The binder covers a surface of a bacterial DUF190 domain-containing protein made up of a β-strand, neighbouring helices and the loops around them, where hydrophobic side chains lie among charged ones.

Target sequence: MGQPARKLLRIYTDEAAYIGDRKVFEYVASLARDRKMAGLTVLEALIGFGASSHIHRRHVLESDRAVVIEIVDFEDALRAFVASLEDVPDIGLITLEAVEVIGGKASKTLESSSQ

The starting design, a 67-residue minibinder: DEDNEDVEGYEEEATLYVFRSPDETHADSIAYGRAFKRANGFERIRIARIESQDFVYTRFRLYRRPQ

Computed backbone of the complex, before any changes:
Amino acid sequence: MGQPARKLLRIYTDEAAYIGDRKVFEYVASLARDRKMAGLTVLEALIGFGASSHIHRRHVLESDRAVVIEIVDFEDALRAFVASLEDVPDIGLITLEAVEVIGGKASKTLESSSQ
Amino acid sequence: DEDNEDVEGYEEEATLYVFRSPDETHADSIAYGRAFKRANGFERIRIARIESQDFVYTRFRLYRRPQ
């Protein structure tokens, strides 16, 4: 039987977003841990990440700092996780995209043939 | 120390937050952040361990020389 596909989930929010007294990205991370999602990485993208101009302005405009939460896991787990975010404020774009997992702890269960 | 670098003359371009399961060590998080620095061409890194209400994670501030 084939394995479910691994996907890359990206959740966009603002670094300055709060739910109660918690930052939204910290709260989303805690939900991911509670659901035992595979590793989660959060990237705070300052304006101009990957671009060459106006980088110093990002430090002045903290409320404008985009945050991208990235999780690589099986698609059905990712979709269930997104459903759990219904009541979380200030969640923006959510995308799901194909990814090839070629290394790391989780890849061993997909690629091992002799271990 | 060996994990934190001098950033005078560099600009902070990104912050990476690494959230790992409780099974993973601090060294695993450091290794991920350093690999991220190299893969994305950042030149300096500063590292902090953050204890939040419900978990511990690692914050990496990533720097590049102004263009």

All structures here, and all verdicts on whether an edit helps, harms or maintains binding, come from computation rather than measurement. Each variant is made from the best design so far, called the parent, and its edits are carried forward only if it improves on that parent.

## Variant 1: R20H and D54T

Binder Arg20 and Asp54 both sit in loops. Their contacts are unknown, because the starting design cannot be placed reliably on the target. The variant is predicted to bind worse. Its placement is also uncertain, so contacts cannot explain the decline.

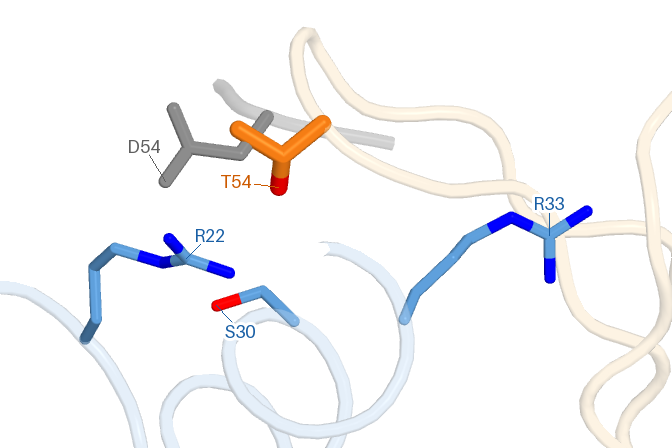
D54T near target Arg22, Ser30 and Arg33, with the old side chain in gray, the new one in orange and target residues in blue. In every panel, a dashed line is a polar contact in that particular model; only those that persist from model to model count as bonds in the text.

## Variant 2: Y17N and Y32G

Two binder tyrosines with unknown contacts are replaced, Tyr17 in the first strand and Tyr32 in the helix. The modelled interaction gets weaker, and the binding mode stays unresolved. Asparagine is a poor strand former and glycine a poor helix former, so either might loosen the fold.

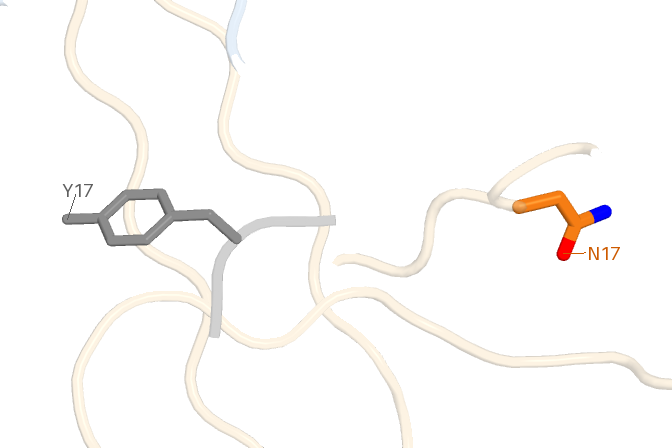
Y17N, with the parent laid onto the variant's pose and no target residue near enough to draw.

## Variant 3: Q53S

This edit shortens binder Gln53, a loop residue with no established partner. It is predicted to be neutral, and the binder's position on the target remains uncertain.

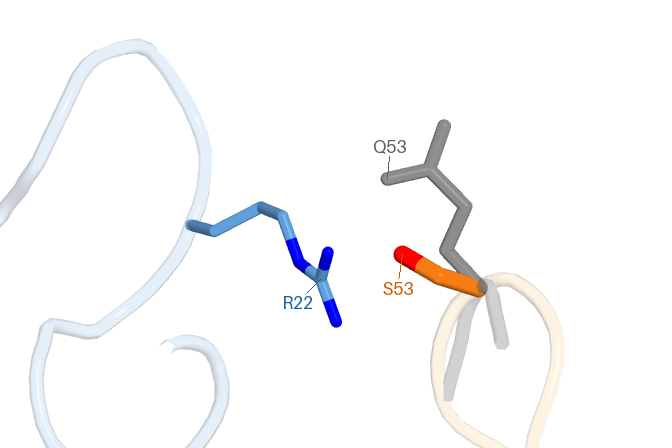
Q53S beside target Arg22.

## Variant 4: T15I and F55L

Binder Thr15 lies in the first strand and Phe55 in the third, neither with assignable contacts. This variant is predicted to bind far better and becomes the parent.

The binder now has a well-defined position. Its Ile15 forms a backbone hydrogen bond with target Glu44 and rests against Glu44 and Leu46, while its Leu55 nestles among target Arg22, Glu26 and Ser30. Isoleucine probably adds hydrophobic contact where the two proteins' strands pair, and leucine may fit the target helix better than a bulky ring. Their separate contributions are unknown.

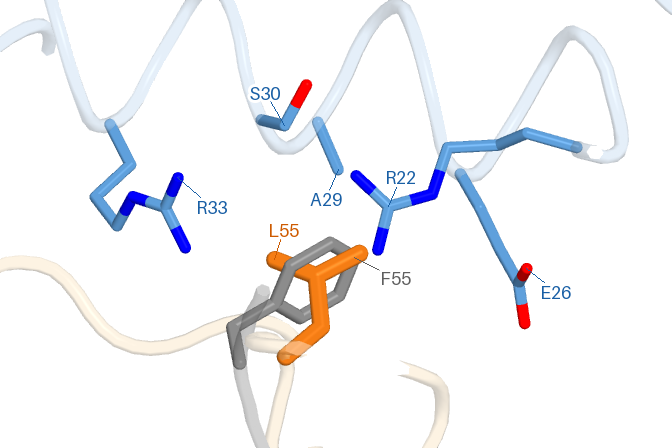
F55L with target Arg22, Glu26, Ala29, Ser30 and Arg33.

## Variant 5: E13V

Glu13, in the binder's first strand, shares a backbone hydrogen bond with target Leu46. With valine, predicted binding is about the same, so the parent stays. Val13 keeps the bond, which needs no particular side chain, and its added contact with target Gly48 and Phe49 brings no evident benefit.

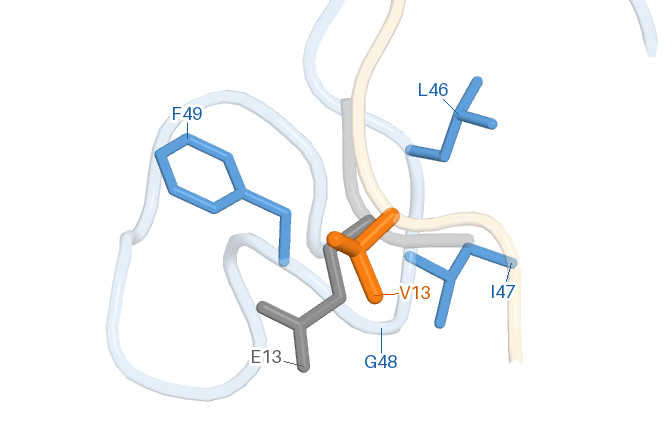
E13V alongside target Leu46, Ile47, Gly48 and Phe49.

## Variant 6: E13Y and F36D

Binder Glu13, paired with target Leu46, becomes tyrosine, and Phe36, which reaches from the binder's helix to target Leu43, becomes aspartate. The result is expected to be a far weaker binder, and it can no longer be placed reliably. Putting a charge against leucine is a plausible cause, though the bulky tyrosine may contribute.

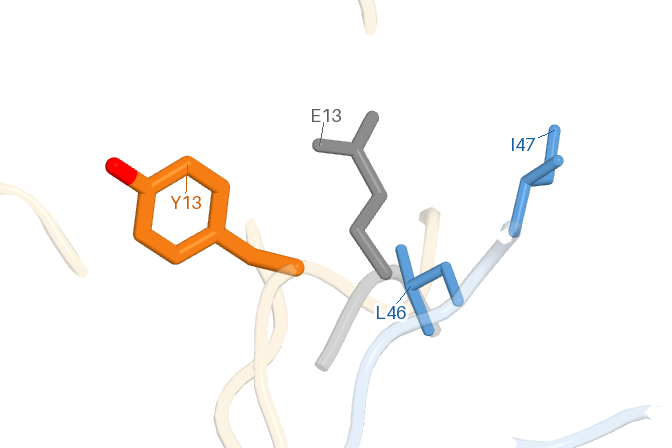
E13Y next to target Leu46 and Ile47.

## Variant 7: E43D

Glu43, in the binder's second strand, makes no lasting contact with the target. Shortening it leaves the modelled interaction essentially unchanged. Aspartate finds no steady partner either, which probably explains why this charge-preserving edit matters so little.

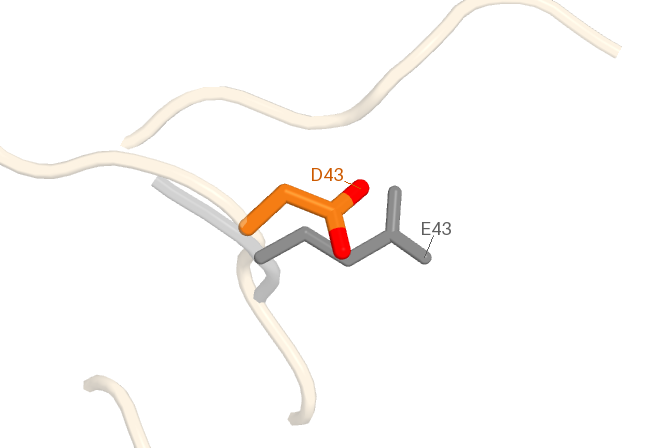
E43D, with no target residue close enough to show.

## Variant 8: Y32Q and L55E

Binder Tyr32 lies against target Thr41, and binder Leu55 against target Arg22, Glu26 and Ser30. Together these edits are predicted to be strongly deleterious.

Gln32 only grazes Thr41. Glu55 still meets Ser30 and forms a salt bridge with target Arg33, but binder Asp54 loses its own bridge to that arginine. A new hydrogen bond from binder Tyr17 to target Glu44 does not compensate. Likely costs are the lost leucine packing and a negative charge near target Glu26, although neither edit is tested alone.

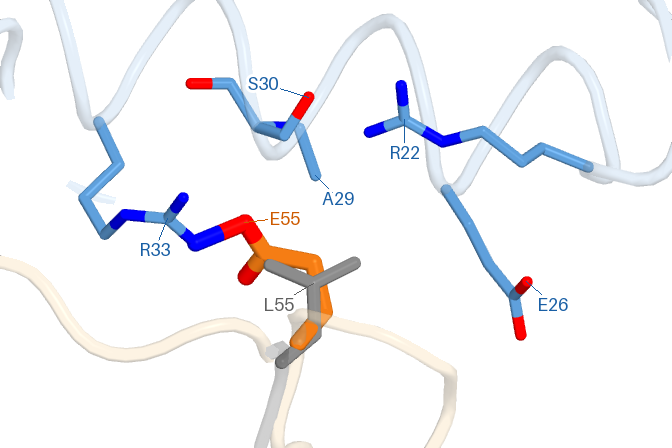
L55E among target Arg22, Glu26, Ala29, Ser30 and Arg33.

## Variant 9: Y32H

Here binder Tyr32, the helix residue touching target Thr41, changes on its own. The variant is predicted to bind better, and His32 is carried forward. Histidine hardly reaches Thr41, so the contacts do not explain the gain. Smaller size is no proven remedy, since glycine and glutamine here each appear, with a second edit, in variants predicted to be weaker.

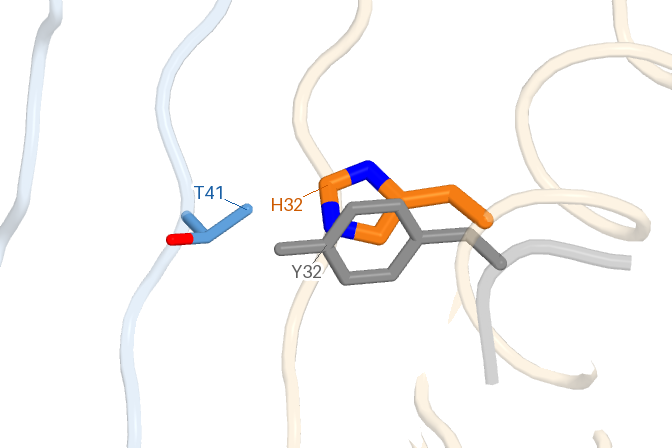
Y32H beside target Thr41.

## Variant 10: D28T

Asp28, in the binder's helix, lies against target Lys105 and forms a salt bridge with it. The modelled interaction gets weaker with threonine. Thr28 has no persistent target contact, and although binder Tyr17 gains a hydrogen bond to target Glu44, the lost charge pair appears to matter more.

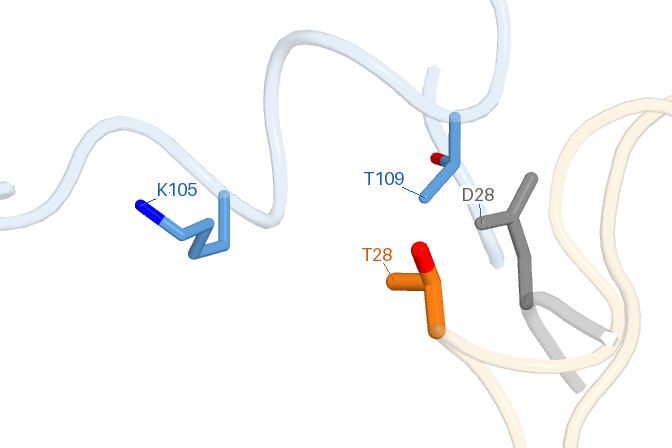
D28T with target Lys105 and Thr109.

## Variant 11: S21G

Binder Ser21 sits in a loop, in contact with target Ala38. Removing its side chain is predicted to be beneficial, and this variant becomes the parent. Gly21 merely brushes target Met37, Ala38 and Gly39, but neighbouring binder Pro22 now meets target Lys36. Glycine's small size and backbone freedom may let the two loops settle together.

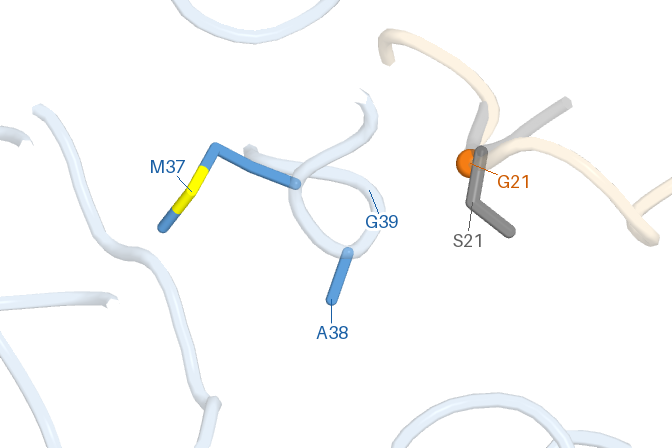
S21G facing target Met37, Ala38 and Gly39.

## Variant 12: E13Q

In this parent, binder Glu13 touches target Gly48 and Phe49 as well as pairing with the Leu46 backbone. Glutamine makes no appreciable difference to predicted binding and is not retained. It preserves all these contacts, while binder Asn40 gains contact with target Phe49 and binder Asp23 loses contact with target Thr109. As with valine, the charge seems dispensable.

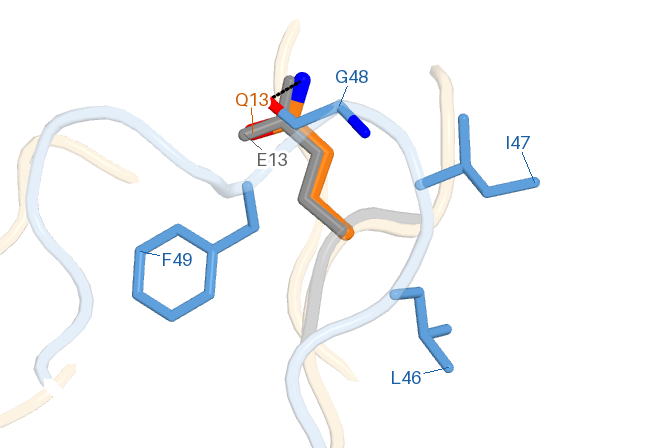
E13Q near target Leu46, Ile47, Gly48 and Phe49.

## Variant 13: Q53D

The binder's loop residue Gln53 hydrogen-bonds to target Asp21 and leans on Arg22. The variant is expected to bind about as well as the parent, which stays. Asp53 forms a salt bridge with Arg22, but the Asp21 bond disappears, as do binder Ser52's backbone hydrogen bond to Arg22 and binder Asp23's contact with target Thr109. Gains and losses plausibly cancel.

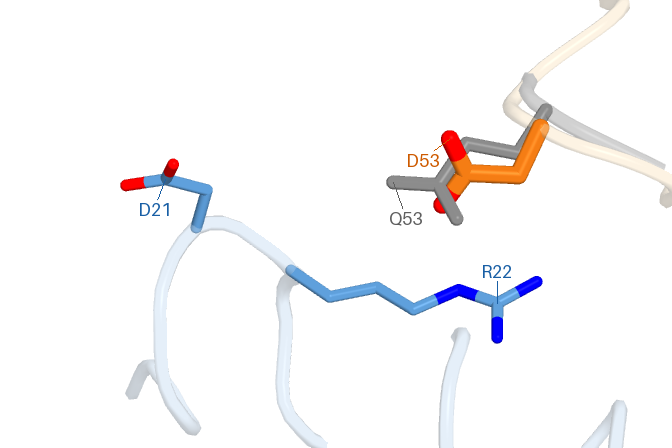
Q53D with target Asp21 and Arg22.

## Variant 14: G21A and N40D

Binder Gly21 skims the target loop from Met37 to Gly39, and Asn40, in the binder's helix, lightly touches target Phe49. This variant is predicted to bind far worse, and no dependable binding mode remains. Alanine might crowd or stiffen the loop, consistent with glycine's advantage over serine, or aspartate might be unwelcome beside an aromatic ring.

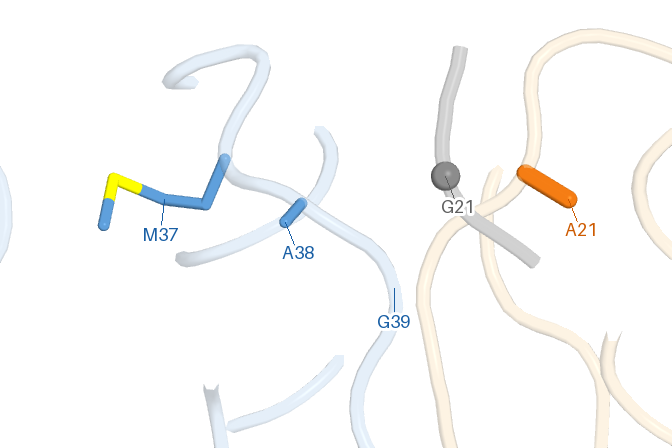
G21A near target Met37, Ala38 and Gly39, with the variant laid onto the parent's pose.

## Variant 15: A14P and L55F

Ala14, in the binder's first strand, contacts target Phe49, while binder Leu55 sits against target Arg22, Glu26 and Ser30. The modelled interaction gets much weaker.

Pro14 makes only glancing contact with target Glu44 and Leu46, and binder Glu12, Glu13 and Ile15 all lose their hold on Leu46. Phe55 touches target Glu26, Ser30 and Arg33 but not Arg22. Proline lacks an amide hydrogen and restricts the backbone, so it probably disrupts strand pairing, though the return of phenylalanine may add to the cost.

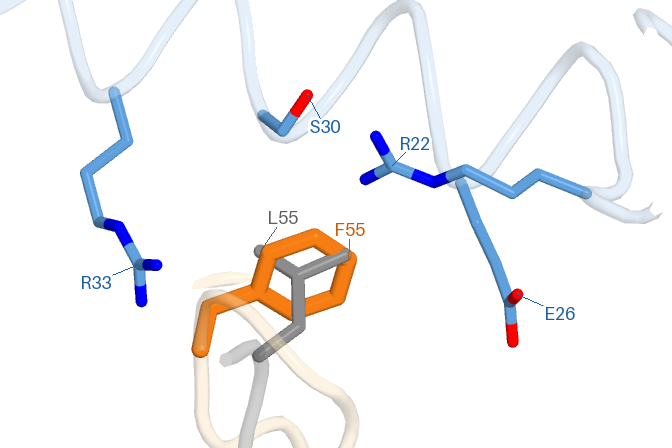
L55F with target Arg22, Glu26, Ser30 and Arg33.

## Variant 16: Y17E

Binder Tyr17 rests on target Phe25 and Val42 and shares a backbone hydrogen bond with Val42. Glutamate here is predicted to be deleterious. It keeps the bond and the Phe25 contact but loses the packing against Val42, suggesting that this hydrophobic patch prefers a ring to a charge.

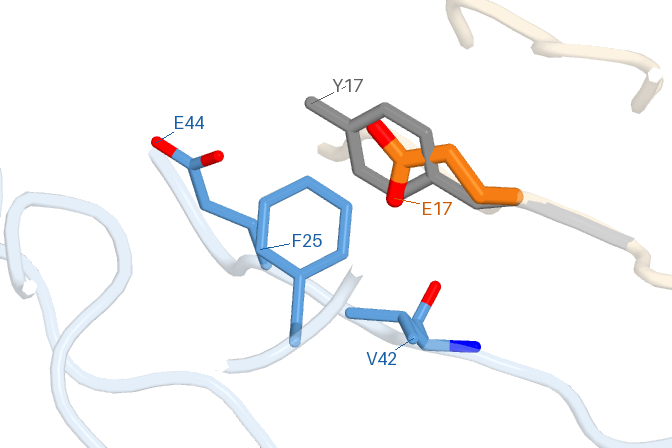
Y17E beside target Phe25, Val42 and Glu44.

## The resulting design

The best design is variant 11, which carries T15I, S21G, Y32H and F55L and is predicted to bind far better than the start.

Its sequence: DEDNEDVEGYEEEAILYVFRGPDETHADSIAHGRAFKRANGFERIRIARIESQDLVYTRFRLYRRPQ

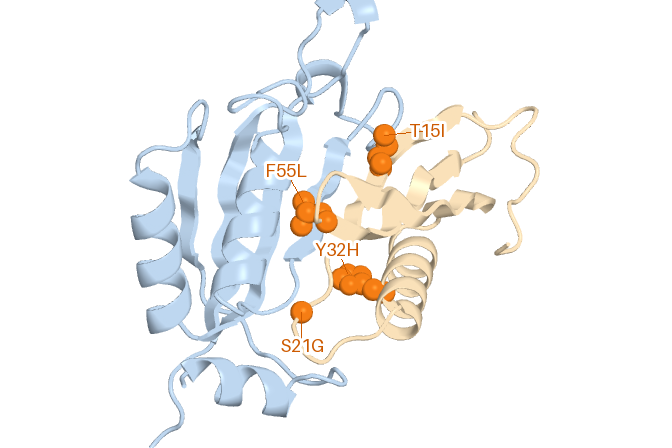
The whole final complex, with the target in pale blue, the binder in pale orange and side chains that differ from the start as orange spheres.

The predictions favor a binder whose first strand pairs with the target's backbone, joining binder positions 13, 15, 17 and 19 to target Leu46, Glu44, Val42 and Leu40. Hydrophobic side chains surround this seam, including binder Ile15, Leu16, Tyr17, Phe19 and Phe36, whereas position 13 accepts glutamate, glutamine or valine.

Beside the seam, the favored binder has leucine at 55 against the target helix, aspartate at 28 for target Lys105, and aspartate at 54 for target Arg22 and Arg33. Glycine suits binder position 21 and histidine suits 32, while 43 and 53 tolerate the polar replacements tried.

The models argue against a charge at binder position 17 and against losing the Lys105 salt bridge. On the less certain evidence of paired edits, they also discourage proline in the pairing strand, an acidic residue at 36 or 55, and phenylalanine at 55.